# Mutating a nanobody against a DUF3892 domain-containing protein

The target was a bacterial DUF3892 domain-containing protein: MYLERERIVKVRRDNHGRIVEFMTDKGSVYDVEMAKEAITNDLITNAELYKGKDGLMHIKSLNDNTIYSSFDEMEEF

The starting nanobody, numbered sequentially rather than by an antibody scheme: EVQLVESGGGLVQAGDSLRLSCTASGRTSRRDTVAWFRQAPGKEREFVSVIVMFLGKGDYADSVRGRFSISADSAKNTVYLQMNSLKPEDTAVYYCAVTPKFSRKLSADPDDYDHWGQGTQVTVSS

The predicted pose of the binder on its target:
């Protein structure tokens, strides 16, 4: 049996504009560390991890040909 | 090391409800996968339900789908199994089990779980 894959549709930002939480089309809310775990386990369809200059893993959106696929364009919650 | 304690079992009549609890202590993680299994006398241990702690999402064996509901309270390191519309065939010792693995594929195989509780008896009379 498998968990359904989900697509990030909204983000929440802190006072500095940094994303601190993600919300999916299935209603799940992930903080940054849980989102990394979910992406690593193939639960999220429209995001990936990349290694930054600081040597740490960060989250970026993927263009999946849907409207508002970039985090910068998404609704905030 | 993690330790699991089940509670909430008892003797009830067919059609009644019970709520089982599984509380973890020691080394625990938000990425834990917790499952309920049950074993009736003379039968093999049977998968009942599973949940991923930080997601609060899981699945059920077909025999209990629609009657049982699994949930988690991460702040208390506790998983609940709400058992409604109980039948005599639900009579068993119920065990919770945990593995510190998170995966999109949820396992119903007892061998995939590293730590087990002692079990709690559920008896459903007709």
């Amino acid at each position: 049996m498998y968990l359904e894959r989900e697509r990030i549709v909204k983000v929440r930002r802190d006072n500095h504009g940094r994303i601190v939480e993600f919300m999916t089309d299935k209603g799940s809310v992930y903080d940054v560390e849980m989102a990394k775990e979910a992406i690593t386990n193939d639960l999220i369809t429209n995001a990936e991890l990349y290694k930054g200059k600081d040597g740490l893993m960060h989250i970026k959106s993927l263009n999946d040909n849907t409207i508002y696929s970039s985090f910068d364009e998404m609704e905030e919650f | 090391e993690v330790q699991l304690v089940e509670s909430g079992g008892g003797l009830v009549q067919a059609g009644d409800s019970l709520r089982l609890s599984c509380t973890a202590s020691g080394r625990t993680s938000r990425r834990d996968t917790v499952a309920w299994f049950r074993q009736a006398p003379g039968k093999e241990r049977e998968f009942v339900s599973v949940i991923v702690m930080f997601l609060g999402k899981g699945d059920y064996a077909d025999s209990v789908r629609g009657r049982f509901s699994i949930s988690a309270d991460s702040a208390k390191n506790t998983v609940y199994l709400q058992m409604n519309s109980l039948k005599p065939e639900d009579t068993a010792v119920y065990y919770c089990a945990v593995t510190p693995k998170f995966s999109r594929k949820l396992s119903a195989d007892p061998d995939d779980y590293d730590h087990w509780g002692q079990g709690t008896q559920v008896t459903v009379s007709s």

Nothing was measured in the lab; structures and outcomes alike were computed predictions.

## Step 1: R30V and R104W

Binder Arg30, in CDR1, formed a salt bridge with target Asp31 and lay against Met34. In CDR3, Arg104 hydrogen-bonded to the target's Leu3 backbone and touched Arg5 and Leu43. Basically, R30V with R104W pushed predicted binding sharply downward. No reliable complex emerged, perhaps because neither replacement offered arginine's charge. The starting design remained the baseline.

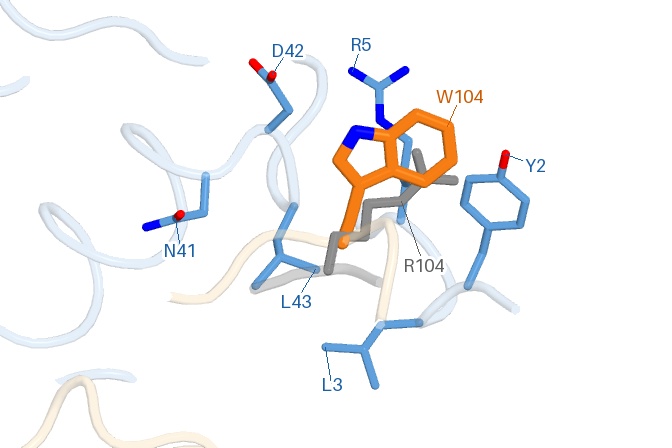
R104W, with the old side chain gray, the new one orange and target residues, including Leu3, Arg5 and Leu43, blue. Only one of the repeated predictions is pictured each time, with dashes for its possible hydrogen bonds; a bond that most other predictions lack is treated as absent in the text.

## Step 2: R31K and K57R

Binder Arg31 paired with Glu37 on the target's helix, while Lys57 in CDR2 only grazed target Leu3, Glu6, Lys26 and Ser28. The R31K/K57R variant was predicted to bind the target better, and became the baseline.

Lys31 kept the salt bridge and added target Met34. Arg57 packed against target Leu3, formed a salt bridge with Glu6 and hydrogen-bonded to the Glu4 backbone. Its broad guanidinium group plausibly suited this acidic loop, although either mutation could have contributed.

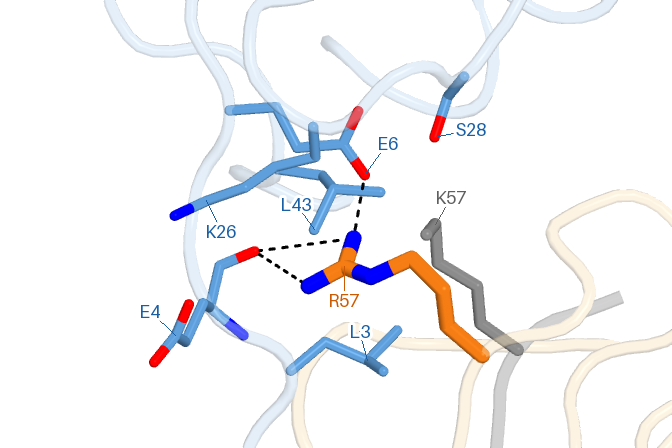
K57R beside target Leu3, Glu4 and Glu6.

## Step 3: R30K, V50L and L55Y

Binder Arg30 held target Asp31; in CDR2, Val50 brushed target Met1 and Leu55 rested on target Tyr30 and Leu43. Versus the baseline, the R30K/V50L/L55Y variant was predicted to bind far worse. It had no convincing placement. Lysine may have paired less well with the aspartate, or the larger CDR2 residues may have crowded the interface.

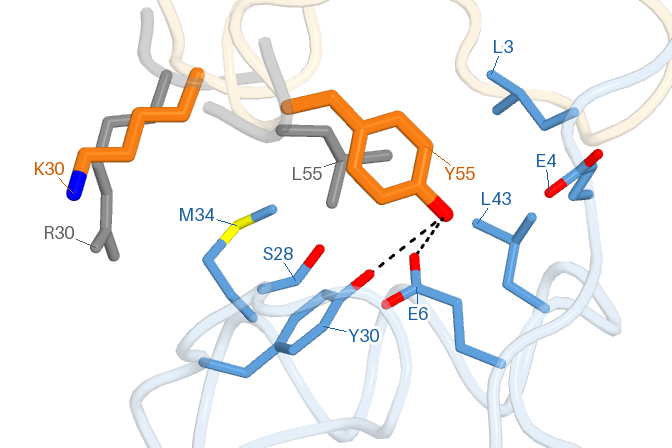
L55Y and R30K with target Tyr30, Met34 and Leu43.

## Step 4: R30Y, F102K and R104Y

Binder Phe102 lay along the target helix at Glu37, Ala38 and Asn41, while Arg30 and Arg104 gripped target Asp31 and Leu3, respectively. For this binder, R30Y, F102K and R104Y greatly hindered modelled binding.

Tyr30 found no lasting partner, Lys102 only skimmed target Asn41, and Tyr104 left Leu3 to hydrogen-bond with target Glu37. Binder Phe54 also moved off target Tyr30, suggesting that the whole interface had slipped.

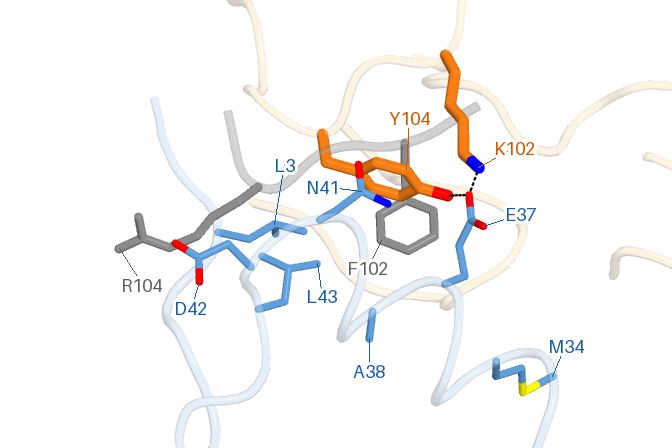
R104Y and F102K near target Leu3, Glu37 and Asn41.

## Step 5: R30V and G58Y

Binder Arg30 contacted target Asp31 and Met34, and Gly58 sat just within reach of target Leu3. Once R30V and G58Y were in the sequence, expected affinity was much lower. With no dependable complex to inspect, the lost charge and a ring forced into glycine's space were both possible causes.

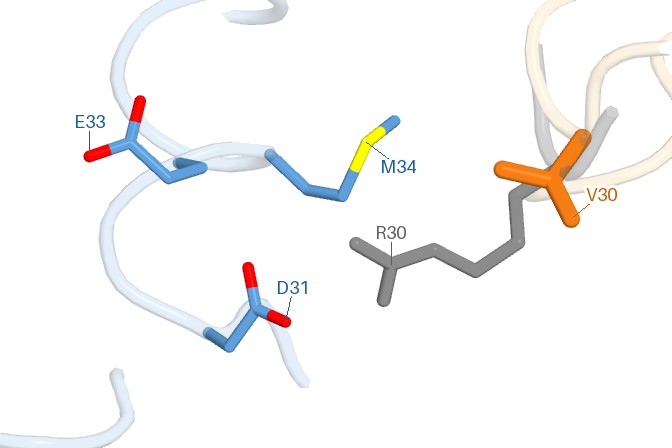
R30V beside target Asp31, Glu33 and Met34.

## Step 6: F54P and A108M

Binder Phe54 sat against target Tyr30 and Met34, while Ala108 hardly reached target Met1. The predicted binding call for F54P with A108M was a loss. Pro54 kept only Met34, and Met108 packed against Met1. That added packing probably could not repay the missing aromatic contact, or proline's constraint on CDR2.

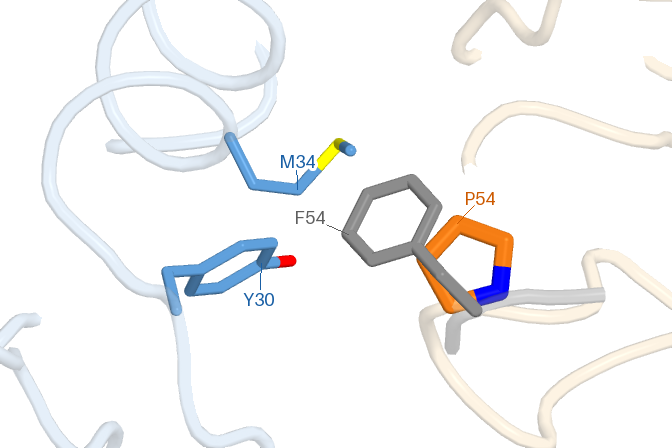
F54P with target Tyr30 and Met34.

## Step 7: R30Y, L55G and F102D

The binder's Arg30 paired with target Asp31, its Leu55 covered target Tyr30 and Leu43, and its Phe102 lay on the helix. Basically, R30Y, L55G and F102D pushed computed binding steeply downward. The binder could not be placed with confidence. Stripping hydrophobic side chains while putting a carboxylate near target Glu37 likely compounded the loss of arginine.

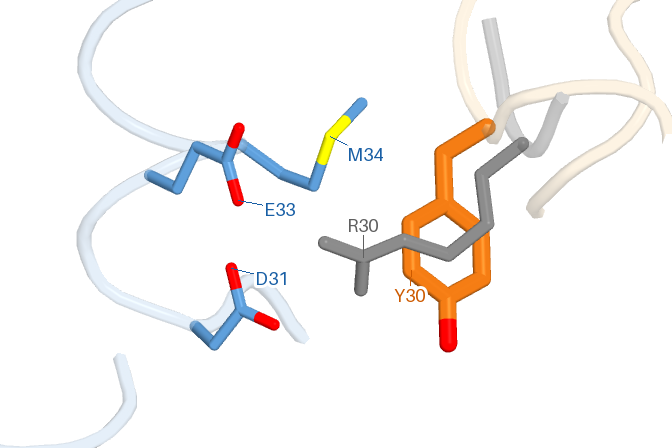
R30Y laid onto the earlier design's pose, near target Asp31, Glu33 and Met34.

## Step 8: R30S and K31R

Binder Arg30 and Lys31 formed salt bridges with target Asp31 and Glu37, respectively, and both touched Met34. The R30S/K31R variant was predicted to bind the target worse. Arg31 preserved the Glu37 pairing, but Ser30 lost Asp31 and scarcely met Met34, making the short, neutral serine the likelier cause.

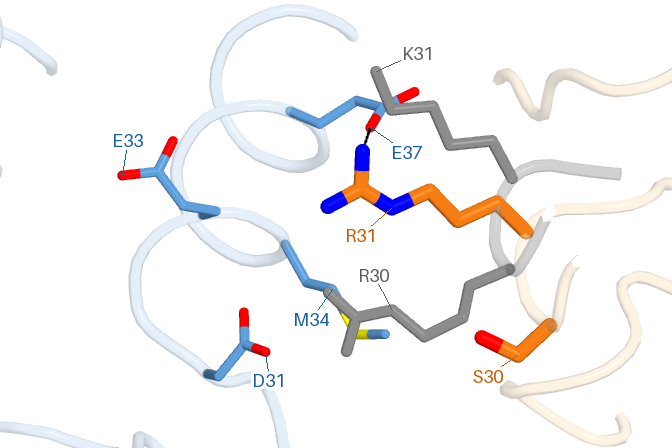
K31R and R30S facing target Asp31, Met34 and Glu37.

## Step 9: P100S and F102P

In CDR3, Pro100 made no consistent contact, whereas Phe102 covered target Glu37, Ala38 and Asn41. Versus the baseline, P100S with F102P bound far worse in the prediction. No trustworthy arrangement resulted. Relocating a proline may have reshaped the loop, on top of removing its ring from the helix.

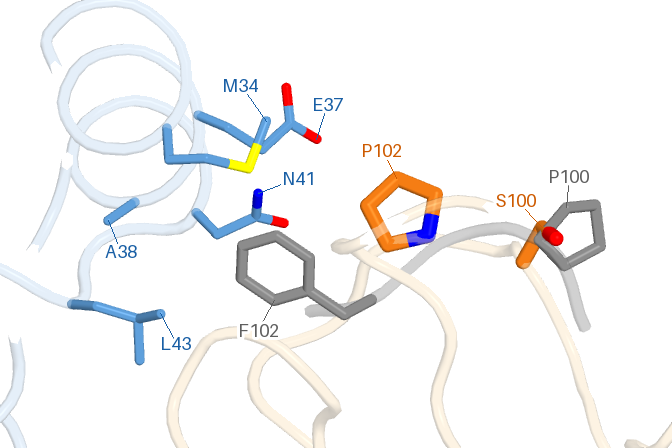
F102P and P100S near target Glu37, Ala38 and Asn41.

## Step 10: R30T, D59W and K105F

Binder Asp59 and Lys105 touched target Met1 and Tyr2, respectively, and Arg30 held target Asp31. For this binder, R30T, D59W and K105F hindered predicted binding.

Trp59 spread over target Met1 and Leu3, and Phe105 over Met1 and Tyr2. However, Thr30 lacked the salt bridge and binder Arg57 lost its hydrogen bond to target Glu4. The extra aromatic packing apparently did not compensate.

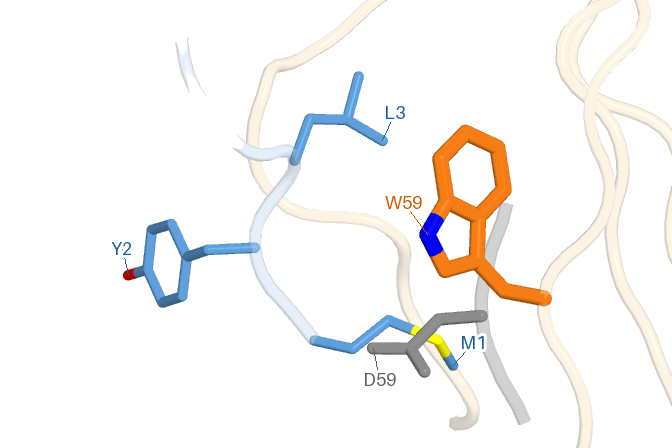
D59W beside target Met1, Tyr2 and Leu3.

## Step 11: L55N, F102L and L106V

The binder's Leu55 touched target Tyr30 and Leu43, its Phe102 lay on the helix, and its Leu106 made a main-chain hydrogen bond with target Met1. Once L55N, F102L and L106V were in the sequence, predicted affinity was about unchanged, and they were not carried forward.

Asn55 hydrogen-bonded to target Glu6 and Tyr30, Leu102 retained target Glu37 and Asn41, and Val106 kept leucine's contacts. Binder Arg57 lost its bond to target Glu4, so gains and losses may have cancelled.

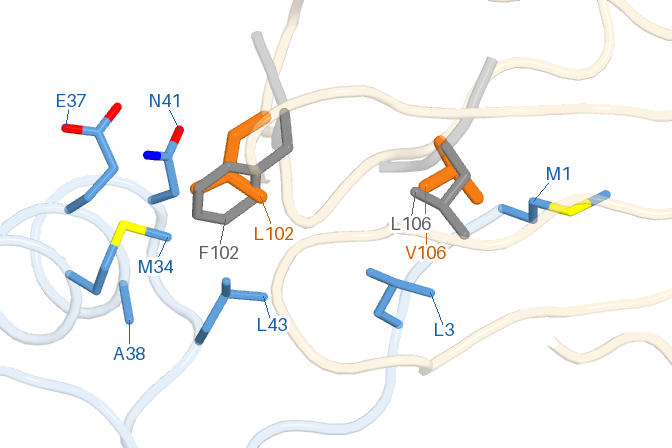
F102L and L106V with target Met1, Leu3, Glu37 and Asn41.

## Step 12: K31R, L55H and K105M

The binder's Lys31 engaged target Met34 and Glu37, its Leu55 met target Tyr30 and Leu43, and its Lys105 lay against target Tyr2. The predicted binding call for K31R, L55H and K105M was a large gain, and this became the baseline.

Arg31 and Met105 kept the same partners, while His55 made only glancing contacts. Elsewhere, binder Arg104 gained a salt bridge with target Asp42, and Arg57 reached target Lys26. Neutral methionine may have suited the Tyr2 ring better, and histidine may have let Arg57 settle, but the mutated residues' own contacts did not explain so large a change.

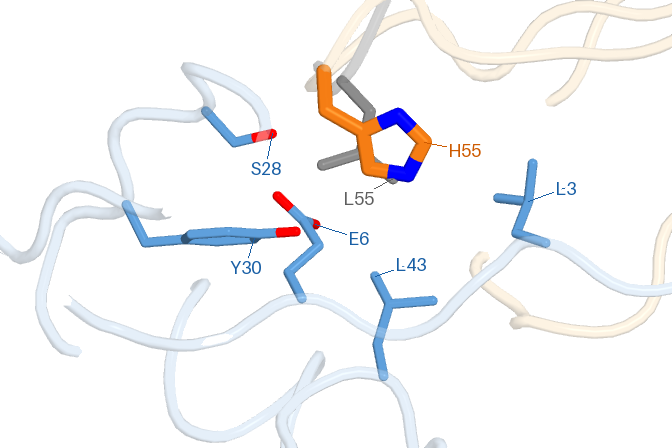
L55H among target Glu6, Ser28, Tyr30 and Leu43.

## Step 13: R30N, H55Y and M105V

The binder's Arg30 still paired with target Asp31, its His55 hovered near target Tyr30, and its Met105 touched target Tyr2. Basically, R30N, H55Y and M105V drove predicted binding far downward. No credible complex formed. As in step 3, tyrosine at 55 arrived together with the loss of Arg30, so crowding could not be distinguished from a disrupted salt bridge.

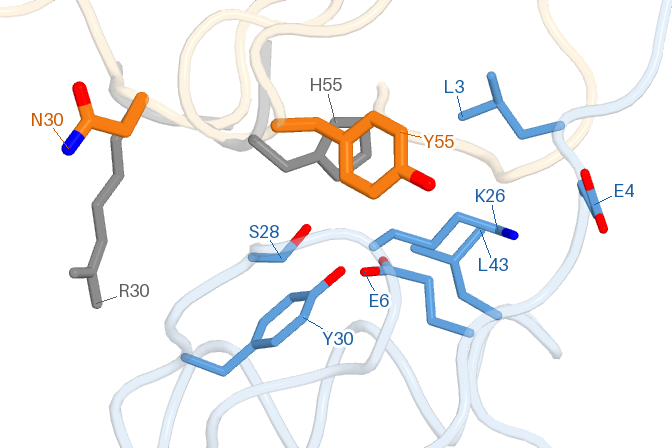
H55Y and R30N laid onto the earlier design's pose, with target Glu6, Ser28 and Tyr30.

## Step 14: S103N, R104H and M105L

Binder Arg104 linked the target's Leu3 backbone with Asp42. Beside it, Ser103 brushed target Leu3 and Asn41, and Met105 met target Tyr2. The S103N/R104H/M105L variant was predicted to bind the target much worse.

Asn103 packed against Asn41 and Leu105 kept Tyr2. His104 retained the main-chain bond to Leu3 but lost the side-chain one, along with the Asp42 salt bridge. Histidine probably lacked the necessary reach and charge.

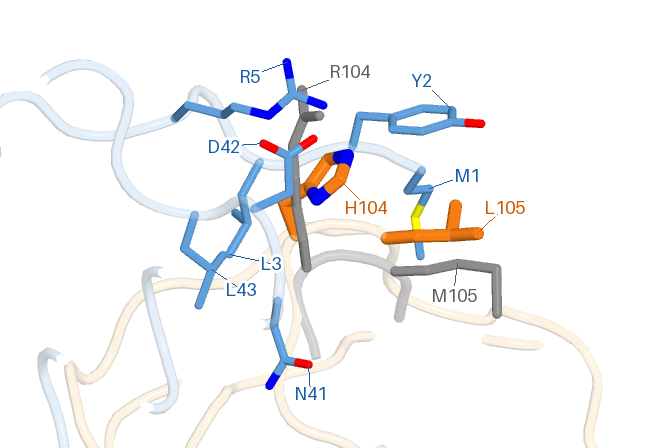
R104H and M105L beside target Tyr2, Leu3 and Asp42.

## Step 15: R57N and G58F

Binder Arg57 bonded to target Glu6 and the Glu4 backbone, while Gly58 grazed target Leu3. Versus the baseline, R57N with G58F was expected to bind far worse. Its position on the target was uncertain. Asparagine was presumably too short to replace arginine, and a ring at 58 may have been hard to accommodate.

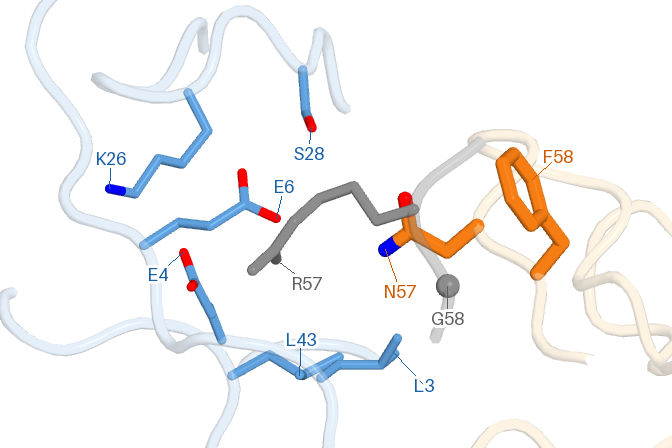
R57N and G58F near target Leu3, Glu4 and Glu6.

## Step 16: H55L, R57K and M105Y

The binder's His55 sat loosely by target Tyr30, its Arg57 gripped target Glu4 and Glu6, and its Met105 rested on target Tyr2. For this binder, H55L, R57K and M105Y strongly hindered computed binding.

Leu55 regained Tyr30 and Tyr105 covered target Met1 and Tyr2, but Lys57 made neither the salt bridge nor the hydrogen bond. Together with step 2, this suggested that positive charge alone was insufficient at 57.

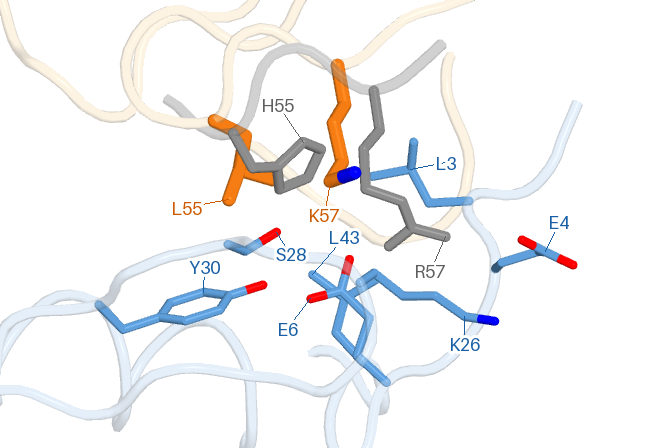
R57K and H55L with target Glu4, Glu6 and Tyr30.

## Step 17: R104W and L106M

Binder Arg104 and Leu106 made main-chain hydrogen bonds to target Leu3 and Met1, respectively. Once R104W and L106M were in the sequence, modelled affinity was far lower. No well-defined complex remained. Since valine had seemed tolerable at 106, suspicion fell on the bulky tryptophan, which could not form a salt bridge with target Asp42.

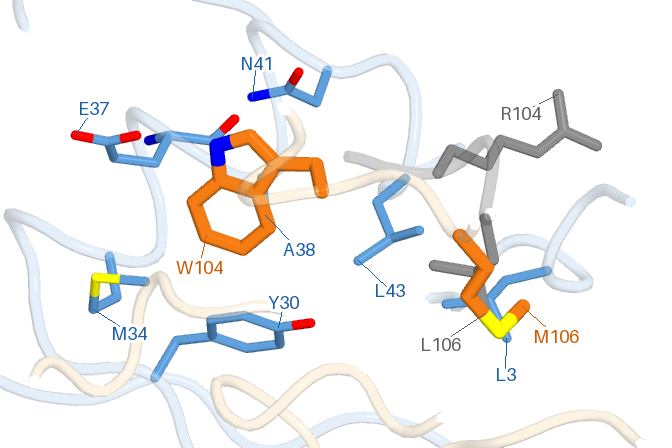
R104W and L106M laid onto the earlier design's pose, near target Leu3, Asn41 and Leu43.

## Step 18: D59F and M105V

Binder Asp59 touched target Met1, and Met105 lay against target Tyr2. The predicted binding call for D59F with M105V was a large loss.

Phe59 covered target Met1, Tyr2 and Leu3, but the short Val105 hardly reached Tyr2, and binder Arg57 lost its bond to target Glu4. As in step 10, an aromatic residue at 59 may have unsettled Arg57.

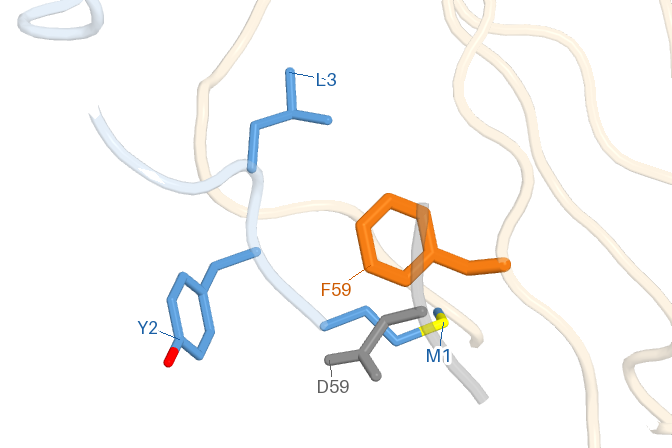
D59F beside target Met1, Tyr2 and Leu3.

## The final design: L55H, K57R and K105M

The best design came from step 12, with a confidently modelled interface and far better predicted binding than the start. Position 31 had returned to arginine, leaving L55H, K57R and K105M as the net mutations.

Its sequence: EVQLVESGGGLVQAGDSLRLSCTASGRTSRRDTVAWFRQAPGKEREFVSVIVMFHGRGDYADSVRGRFSISADSAKNTVYLQMNSLKPEDTAVYYCAVTPKFSRMLSADPDDYDHWGQGTQVTVSS

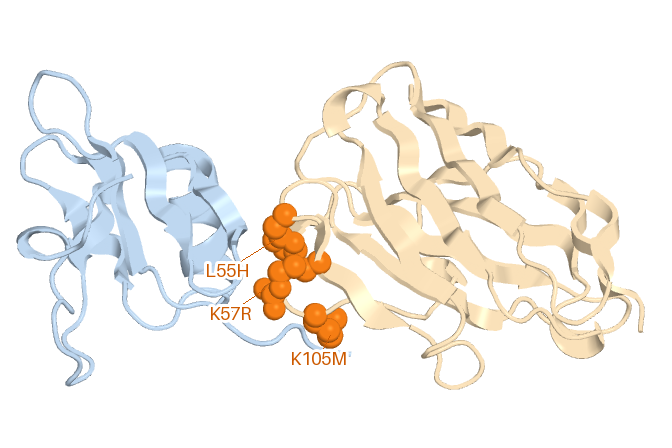
The final complex, with the target pale blue, the binder pale orange and side chains that differ from the start as orange spheres.

## What this target wants from a binder

The predictions favored binder arginines facing the target's acids: Arg30 with Asp31, Arg31 with Glu37, Arg57 with Glu6 and Arg104 with Asp42. Lysine kept the pairing at 31, but every variant that gave up arginine at 30, 57 or 104 fared worse. Because mutations always came in groups, these assignments remained inferences.

They also favored main-chain bonds from binder 104 and 106 to the target's N-terminus, supported by hydrophobic packing: Phe54 on target Tyr30 and Met34, phenylalanine or perhaps leucine at 102 on the helix, Met105 on target Tyr2, and leucine or perhaps valine at 106. Position 55 accepted modest polar side chains, with histidine in the best design.

The changes to avoid, on these predictions, were aromatic rings at binder 58, 59 or 104, tyrosine at 55, proline at 54 or 102, and charge at 102. Extra packing around target Met1 did not pay when the arginines' polar contacts were lost.